The target is a BTB and Kelch protein from the hookworm Ancylostoma duodenale, possibly just one domain of it, and the binder is a nanobody. All structures and binding outcomes here are computed, not measured.

Target sequence: MLDADNALGLRAQFLSLDCRSAVVEVERFIERNFVPISCTEKFLELSLEDVVELLSKDQLHVISEEEVFNAAMRWVEHLPERTKVLER

Starting nanobody: QVQLVESGGGLVQAGGSLRLSCAASGSISGALWTGWYRQAPGKQRELVAAIFATGRKFYADSVKGRFTISRDNAKNTVYLQMNSLKPGDTAVYYCNLIEVEGRYYDSYWGQGTQVTVSS

The predicted pose of the binder on its target:
Amino acid sequence: MLDADNALGLRAQFLSLDCRSAVVEVERFIERNFVPISCTEKFLELSLEDVVELLSKDQLHVISEEEVFNAAMRWVEHLPERTKVLER
Amino acid sequence: QVQLVESGGGLVQAGGSLRLSCAASGSISGALWTGWYRQAPGKQRELVAAIFATGRKFYADSVKGRFTISRDNAKNTVYLQMNSLKPGDTAVYYCNLIEVEGRYYDSYWGQGTQVTVSS
């Protein structure tokens, strides 16, 4: 069953299998459930390229544009800030 | 290491316009996003507008329809066009740039430019 915790993993799996119809269904789920998906550990594990692709989608179901910005900030802030690490 | 310098602030009457510029010392084409924050006396710094790597733009509700963010990658500059200014827009405006490289991010801030809107 597709849910917020498995959607990103299943998308990667279906892409590797070249199952286009399954990818479309998973991407629709991600778009409709963007906010809870953006709060998962799987979201934080995405590459920069995947995050940029996901956050550029026109069809994300959010209450406001700031929810997309906040998701991007959560993803960034799970990484260490380079200048603060070097200051030690 | 990127240095950011804001300019274009000043004193303007309500209803007027200003254009803020944020010049970067290095390329901004790889930035995940760039944006403008503002801080009025006695208040917390708040997001005003941001532009994402793909060109997607975000605006605070209080400035929608009045402010426009843009960038010129060739000049390494981000702009904030502020129209229909109100006394409540009075604040120091700060430019922010976020880059991600490898497993690290960098967050750069300018020193700010004062905008004062008189009635």
């Amino acid at each position: 069953m597709l849910d917020a915790d498995n959607a990103l993993g299943l998308r990667a799996q279906f892409l590797s299998l070249d199952c286009r119809s399954a990818v479309v269904e998973v991407e629709r789920f991600i778009e409709r459930n963007f906010v809870p998906i953006s709060c998962t550990e799987k979201f934080l594990e995405l590459s920069l390229e995947d995050v940029v692709e996901l956050l550029s989608k026109d069809q994300l179901h959010v209450i406001s544009e700031e929810e997309v910005f906040n998701a991007a900030m959560r993803w960034v802030e799970h990484l260490p800030e380079r200048t603060k690490v070097l200051e030690r | 290491q990127v240095q950011l310098v804001e300019s274009g602030g000043g004193l303007v009457q309500a209803g007027g316009s200003l254009r803020l510029s944020c010049a970067a010392s290095g390329s901004i084409s790889g930035a995940l996003w760039t944006g403008w924050y503002r801080q009025a006396p006695g208040k917390q710094r708040e997001l005003v507008a941001a532009i994402f790597a793909t060109g997607r733009k975000f605006y605070a509700d209080s400035v929608k329809g009045r402010f426009t963010i843009s960038r010129d990658n060739a000049k390494n500059t981000v702009y904030l066009q502020m129209n229909s200014l109100k006394p409540g827009d009075t604040a120091v405006y700060y430019c922010n740039l976020i880059e991600v490289e490898g497993r690290y991010y960098d967050s750069y801030w300018g020193q700010g430019t004062q905008v004062t809107v008189s009635s």

Residues are numbered sequentially along each chain, without an antibody numbering scheme. The nanobody sits on a largely helical surface. Its CDR1 meets the target's Phe69 and Trp75, its CDR2 lies against residues from Val52 to Val68, and its CDR3 covers Leu48, Trp75, Val76 and the loop from Leu79 to Arg82. Each trial mutates the template, meaning the best design so far, and is compared with it.

The binder's Ser29 in CDR1 makes no steady contact, while Tyr105 in CDR3 lies against the target's Val76 and Leu79 through Glu81. Is a variant with Ser29Ala and Tyr105Arg worth synthesizing for tighter binding?

Probably not; predicted binding looks unchanged, and the template stays. Ala29 also sits idle. Arg105 hydrogen-bonds to the backbone of the target's Val76 and Leu79 and forms a salt bridge with Glu81, which may offset the lost ring packing.

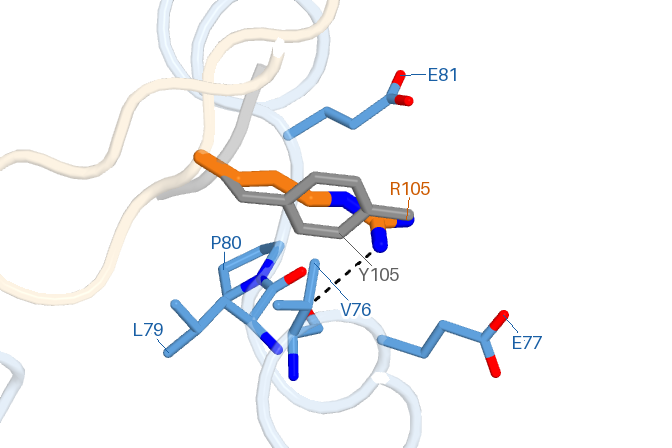
Tyr105Arg near the target's Val76, Leu79 and Glu81, with the old side chain gray, the new one orange and target residues blue. Only one of the repeated predictions is pictured each time, with dashes for its possible hydrogen bonds; only those that persist from model to model count as bonds in the text.

The binder's Trp33 in CDR1 rests on the target's Phe69. Should Trp33Glu go into an affinity-maturation round?

No; it is predicted to undermine binding severely, and no reliable pose emerges. A charged carboxylate is probably costly to bury against this nonpolar patch.

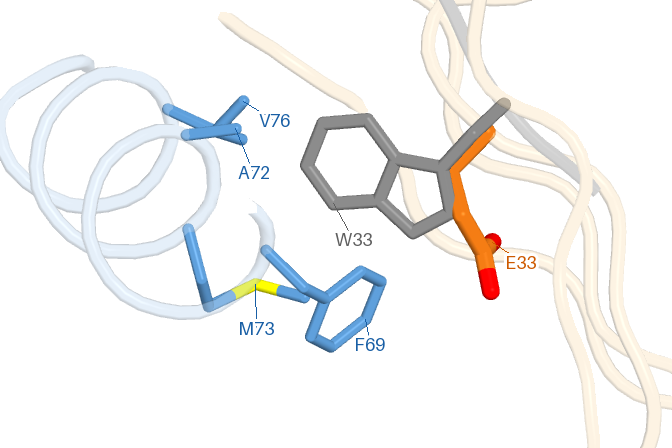
Trp33Glu laid onto the template's pose, near the target's Phe69, Ala72 and Met73.

Is Tyr105Arg alone, replacing the ring that lies on the target's Val76 and Leu79 through Glu81, predicted to bind more strongly?

No, it appears comparable. The arginine again bonds to the backbone of the target's Val76 and Leu79 and touches Glu81, this time without a salt bridge. The tyrosine's main-chain hydrogen bonds to the target's Pro80 and Arg82 survive, which may explain the tolerance.

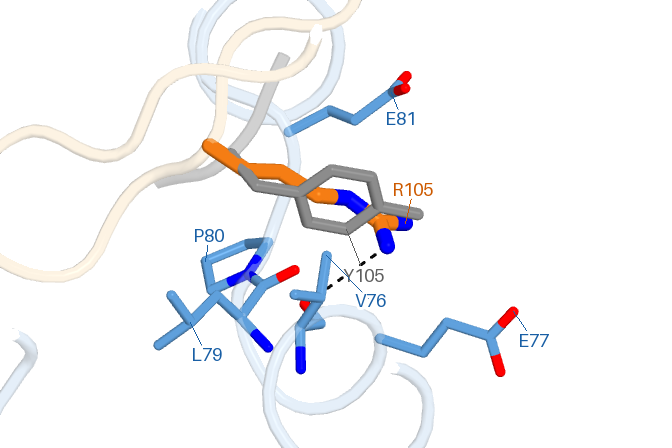
Tyr105Arg beside the target's Val76, Leu79, Pro80 and Glu81.

The binder's Leu32 in CDR1 touches the target's Trp75, and Tyr105 lines the target loop around Pro80. Is the binder improved by Leu32Phe with Tyr105Phe?

It appears not; the prediction hardly changes. Phe32 spreads onto the target's Leu48, Ala72 and Val76 as well as Trp75, with no net gain for the pair. Phe105 keeps all the tyrosine's contacts, suggesting that the hydroxyl contributes little.

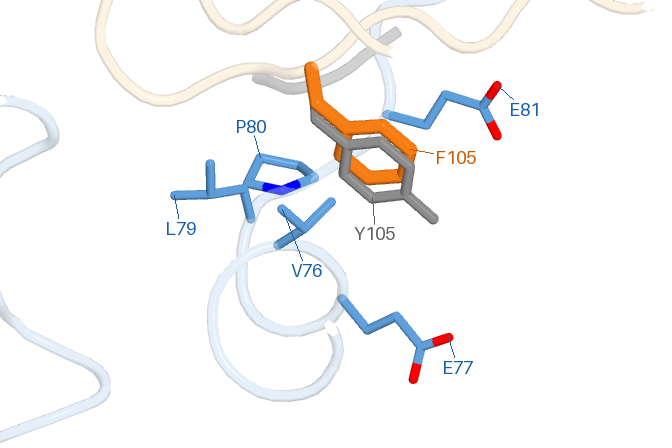
Tyr105Phe beside the target's Val76, Leu79 and Pro80.

The binder's Asp106 in CDR3 lies against the target's Arg82 and forms a salt bridge with it. Does Asp106Gly help or compromise recognition?

Predicted recognition is badly compromised, and the complex cannot be placed with confidence. Glycine removes the charge pairing and may also make CDR3 too flexible.

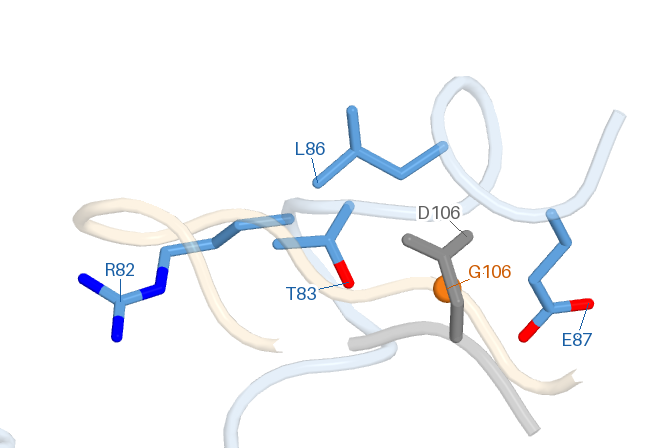
Asp106Gly near the target's Arg82 and Thr83.

The binder's Phe58 in CDR2 touches the target's Glu65, and Tyr105 leans on the target's Val76 and the loop after it. How does Phe58Tyr with Tyr105Lys compare with the template?

It is expected to roughly match it. Tyr58 shifts onto the target's Glu66 and Phe69. Lys105 packs against the target's Val76, Leu79 and Glu81 and bonds to the backbone of the first two, so a long chain with a positive tip seems able to stand in for the ring.

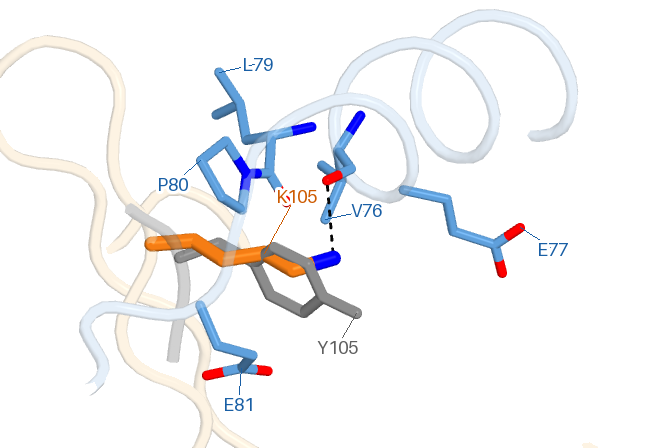
Tyr105Lys beside the target's Val76, Leu79 and Glu81.

The binder's Val100 in CDR3 nestles among the target's Leu48, Trp75 and Leu79. Is Val100Ala worth synthesizing?

No, it is predicted to bind far worse, with no dependable pose. Losing two methyl groups probably leaves this hydrophobic hollow underfilled.

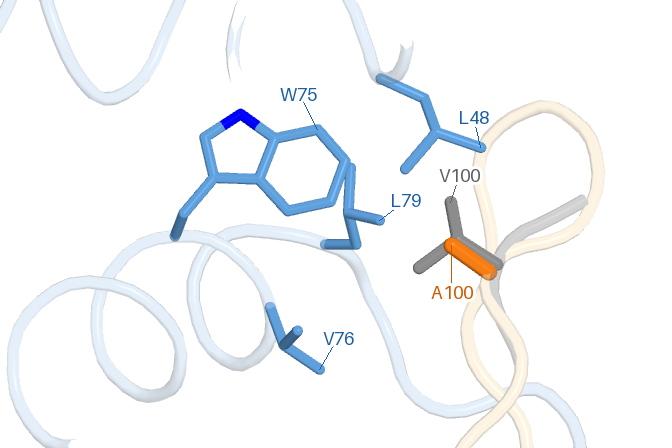
Val100Ala among the target's Leu48, Trp75 and Leu79.

The binder's Ile98 in CDR3 touches the target's Val76, as does Tyr105, which also lines the adjoining loop. Should Ile98Val with Tyr105Phe go into affinity maturation?

No; modelled binding falls sharply and no convincing pose is found. Phe105 was tolerated alongside Leu32Phe, so suspicion falls on the shorter side chain at 98, though that mutation is not tested alone.

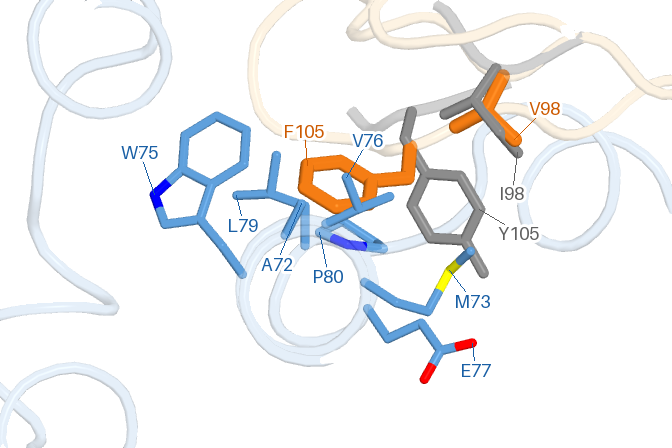
Ile98Val and Tyr105Phe laid onto the template's pose, near the target's Met73, Val76 and Leu79.

Is Trp33Ile, replacing the CDR1 ring that rests on the target's Phe69, predicted to bind more strongly?

Yes, it appears to, and this variant becomes the template. Ile33 only grazes the target's Phe69, Ala72 and Met73, so its own contacts hardly explain the gain. The binder's Phe58 now also reaches Phe69, hinting that a smaller side chain that stays nonpolar, unlike glutamate, lets the surfaces settle together.

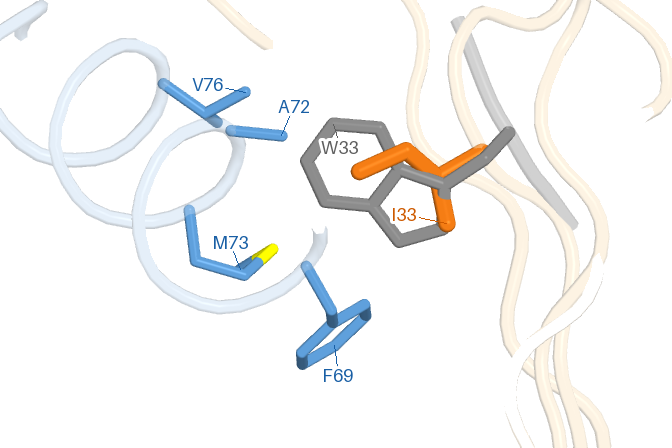
Trp33Ile beside the target's Phe69, Ala72 and Met73.

In this template, the binder's Arg56 in CDR2 forms a salt bridge with the target's Glu65, bonds to the Lys57 backbone and touches Val68. Tyr105 still lines the target loop around Pro80. Is the binder improved by Arg56Phe with Tyr105Asn?

It appears not; predicted binding worsens greatly. Phe56 touches the target's Glu65 and Val68 but loses both polar bonds. Asn105 makes hydrogen bonds to the target's backbone but packs only on Val76. Either loss could be responsible.

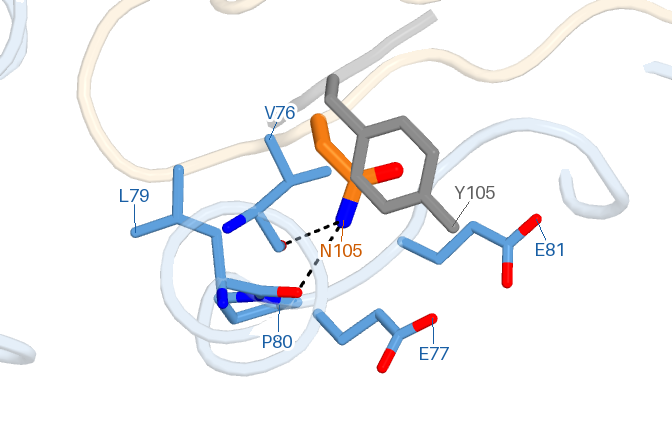
Tyr105Asn beside the target's Val76, Leu79 and Pro80.

Does Val100Phe, at the CDR3 position held between the target's Leu48, Trp75 and Leu79, help or compromise recognition?

Recognition is heavily compromised in the prediction. Phe100 touches the same three residues, so the contacts alone do not explain it. Since alanine also fares poorly, the hollow may accept only a narrow range of sizes.

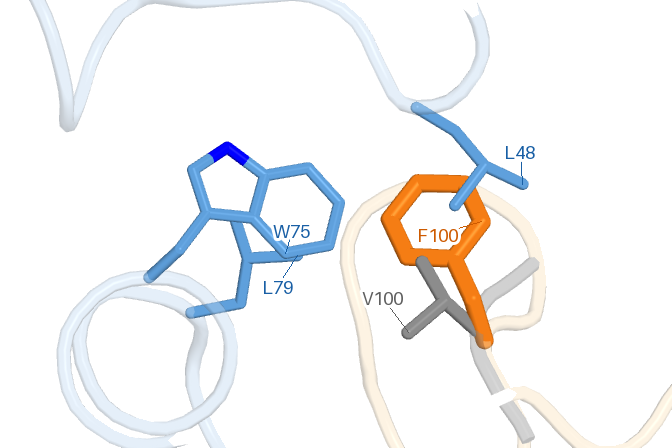
Val100Phe among the target's Leu48, Trp75 and Leu79.

How does Tyr105Ala, removing the binder's ring from the target's Val76 and Leu79 through Glu81, compare with the template?

It is expected to underperform. Ala105 touches only the target's Leu79 and keeps the main-chain bond to Pro80 but not to Arg82. New contacts from the binder's Asp106 to the target's Arg82 and Thr83 apparently cannot compensate. Position 105 seems to need the reach that tyrosine, phenylalanine, arginine and lysine share.

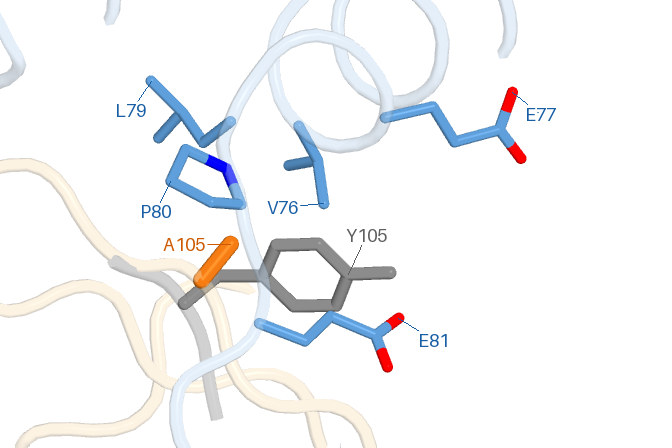
Tyr105Ala beside the target's Val76, Leu79 and Pro80.

Is Val100Thr worth synthesizing, given that the binder's valine sits against the target's Leu48, Trp75 and Leu79?

No, it is predicted to bind worse, though less drastically than the alanine or phenylalanine variants. Thr100 keeps the target's Trp75 and Leu79 but loses Leu48. It has nearly the shape of valine, so the likely cost is a hydroxyl in nonpolar surroundings.

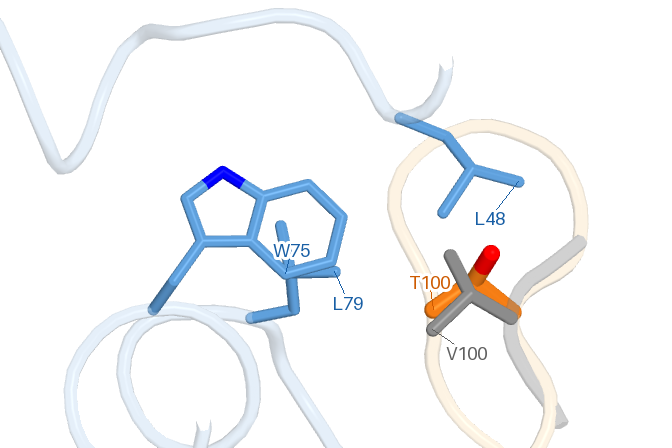
Val100Thr among the target's Leu48, Trp75 and Leu79.

In CDR2, the binder's Phe52 now rests on the target's Val68 and Phe69, and Phe58 on the target's Glu65, Glu66 and Phe69. Should Phe52Leu with Phe58Tyr go into affinity maturation?

Yes; the pair is predicted to boost binding and joins Trp33Ile in the template. Leu52 meets the target's Ala72, Tyr58 lies on Glu66 and Phe69, and the binder's Ile33 now sits firmly against the target's Ala72 and Met73. Less bulk at 52 may allow a closer fit, but neither mutation is tested alone.

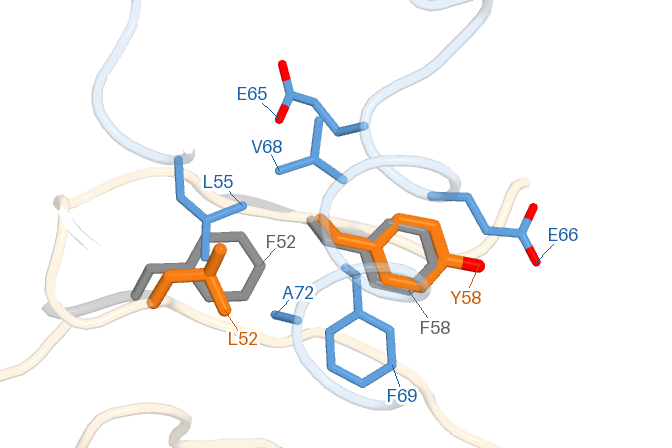
Phe52Leu and Phe58Tyr near the target's Glu66, Phe69 and Ala72.

The binder's Arg56 still engages the target's Lys57, Glu65 and Val68, and Tyr105 the loop around Pro80. Is Arg56Tyr with Tyr105Asp predicted to bind more strongly?

No, it appears to bind far more weakly, without a trustworthy pose. Tyrosine cannot keep the salt bridge to the target's Glu65, and aspartate puts a short, negative side chain near the target's Glu81 and backbone carbonyls. The two effects cannot be separated.

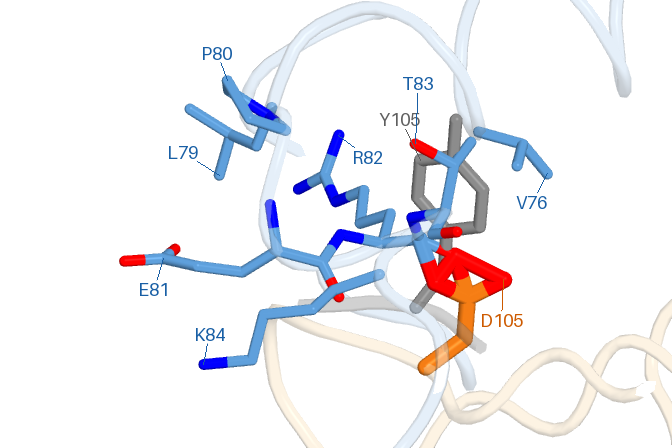
Tyr105Asp near the target's Leu79, Pro80, Glu81 and Arg82.

The binder's Thr54 in CDR2 touches the target's Leu55 and Ser56. Is the binder improved by Thr54Val?

It appears not; predicted binding stays about level, so the threonine remains. Val54 keeps both contacts and adds the target's Val52, suggesting that this spot accepts either a hydroxyl or a methyl.

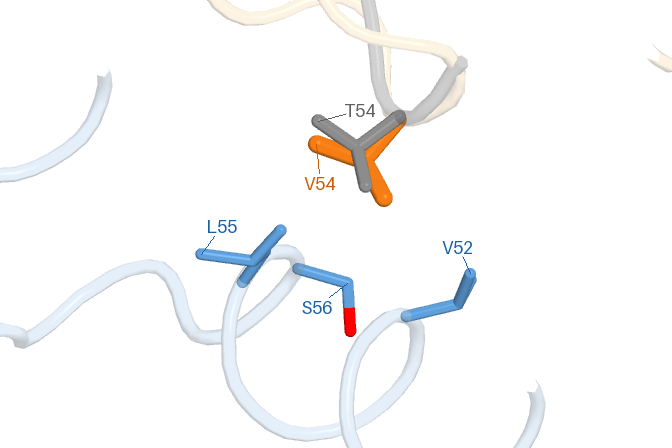
Thr54Val beside the target's Val52, Leu55 and Ser56.

The best design overall carries Trp33Ile, Phe52Leu and Phe58Tyr. It is predicted to bind far better than the starting nanobody, although its modelled interface is only moderately certain.

Final nanobody: QVQLVESGGGLVQAGGSLRLSCAASGSISGALITGWYRQAPGKQRELVAAILATGRKYYADSVKGRFTISRDNAKNTVYLQMNSLKPGDTAVYYCNLIEVEGRYYDSYWGQGTQVTVSS

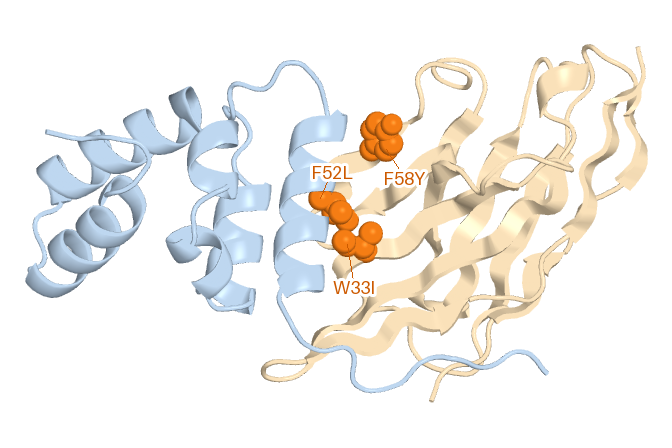
The final complex, with the target pale blue, the binder pale orange and the side chains that differ from the start as orange spheres.

What does this target want from a binder? Against its Phe69, Ala72 and Met73, the predictions favor moderately sized nonpolar side chains: isoleucine at binder position 33, and leucine at 52 paired with tyrosine at 58. At the target's Leu48 and Trp75 they favor valine at binder position 100 over smaller, larger or more polar replacements, with Ile98 probably best kept against the target's Val76.

Along the target's Leu79 to Arg82 loop, they favor an aromatic or long, positive side chain at binder position 105, with its main-chain bonds intact, and Asp106 paired with the target's Arg82. The binder's Arg56 looks worth keeping opposite the target's Glu65, though it is only ever replaced alongside position 105. The predictions argue against a negative charge at 33, short side chains at 105 and glycine at 106, and extra contacts at 32 or 54 bring no evident gain.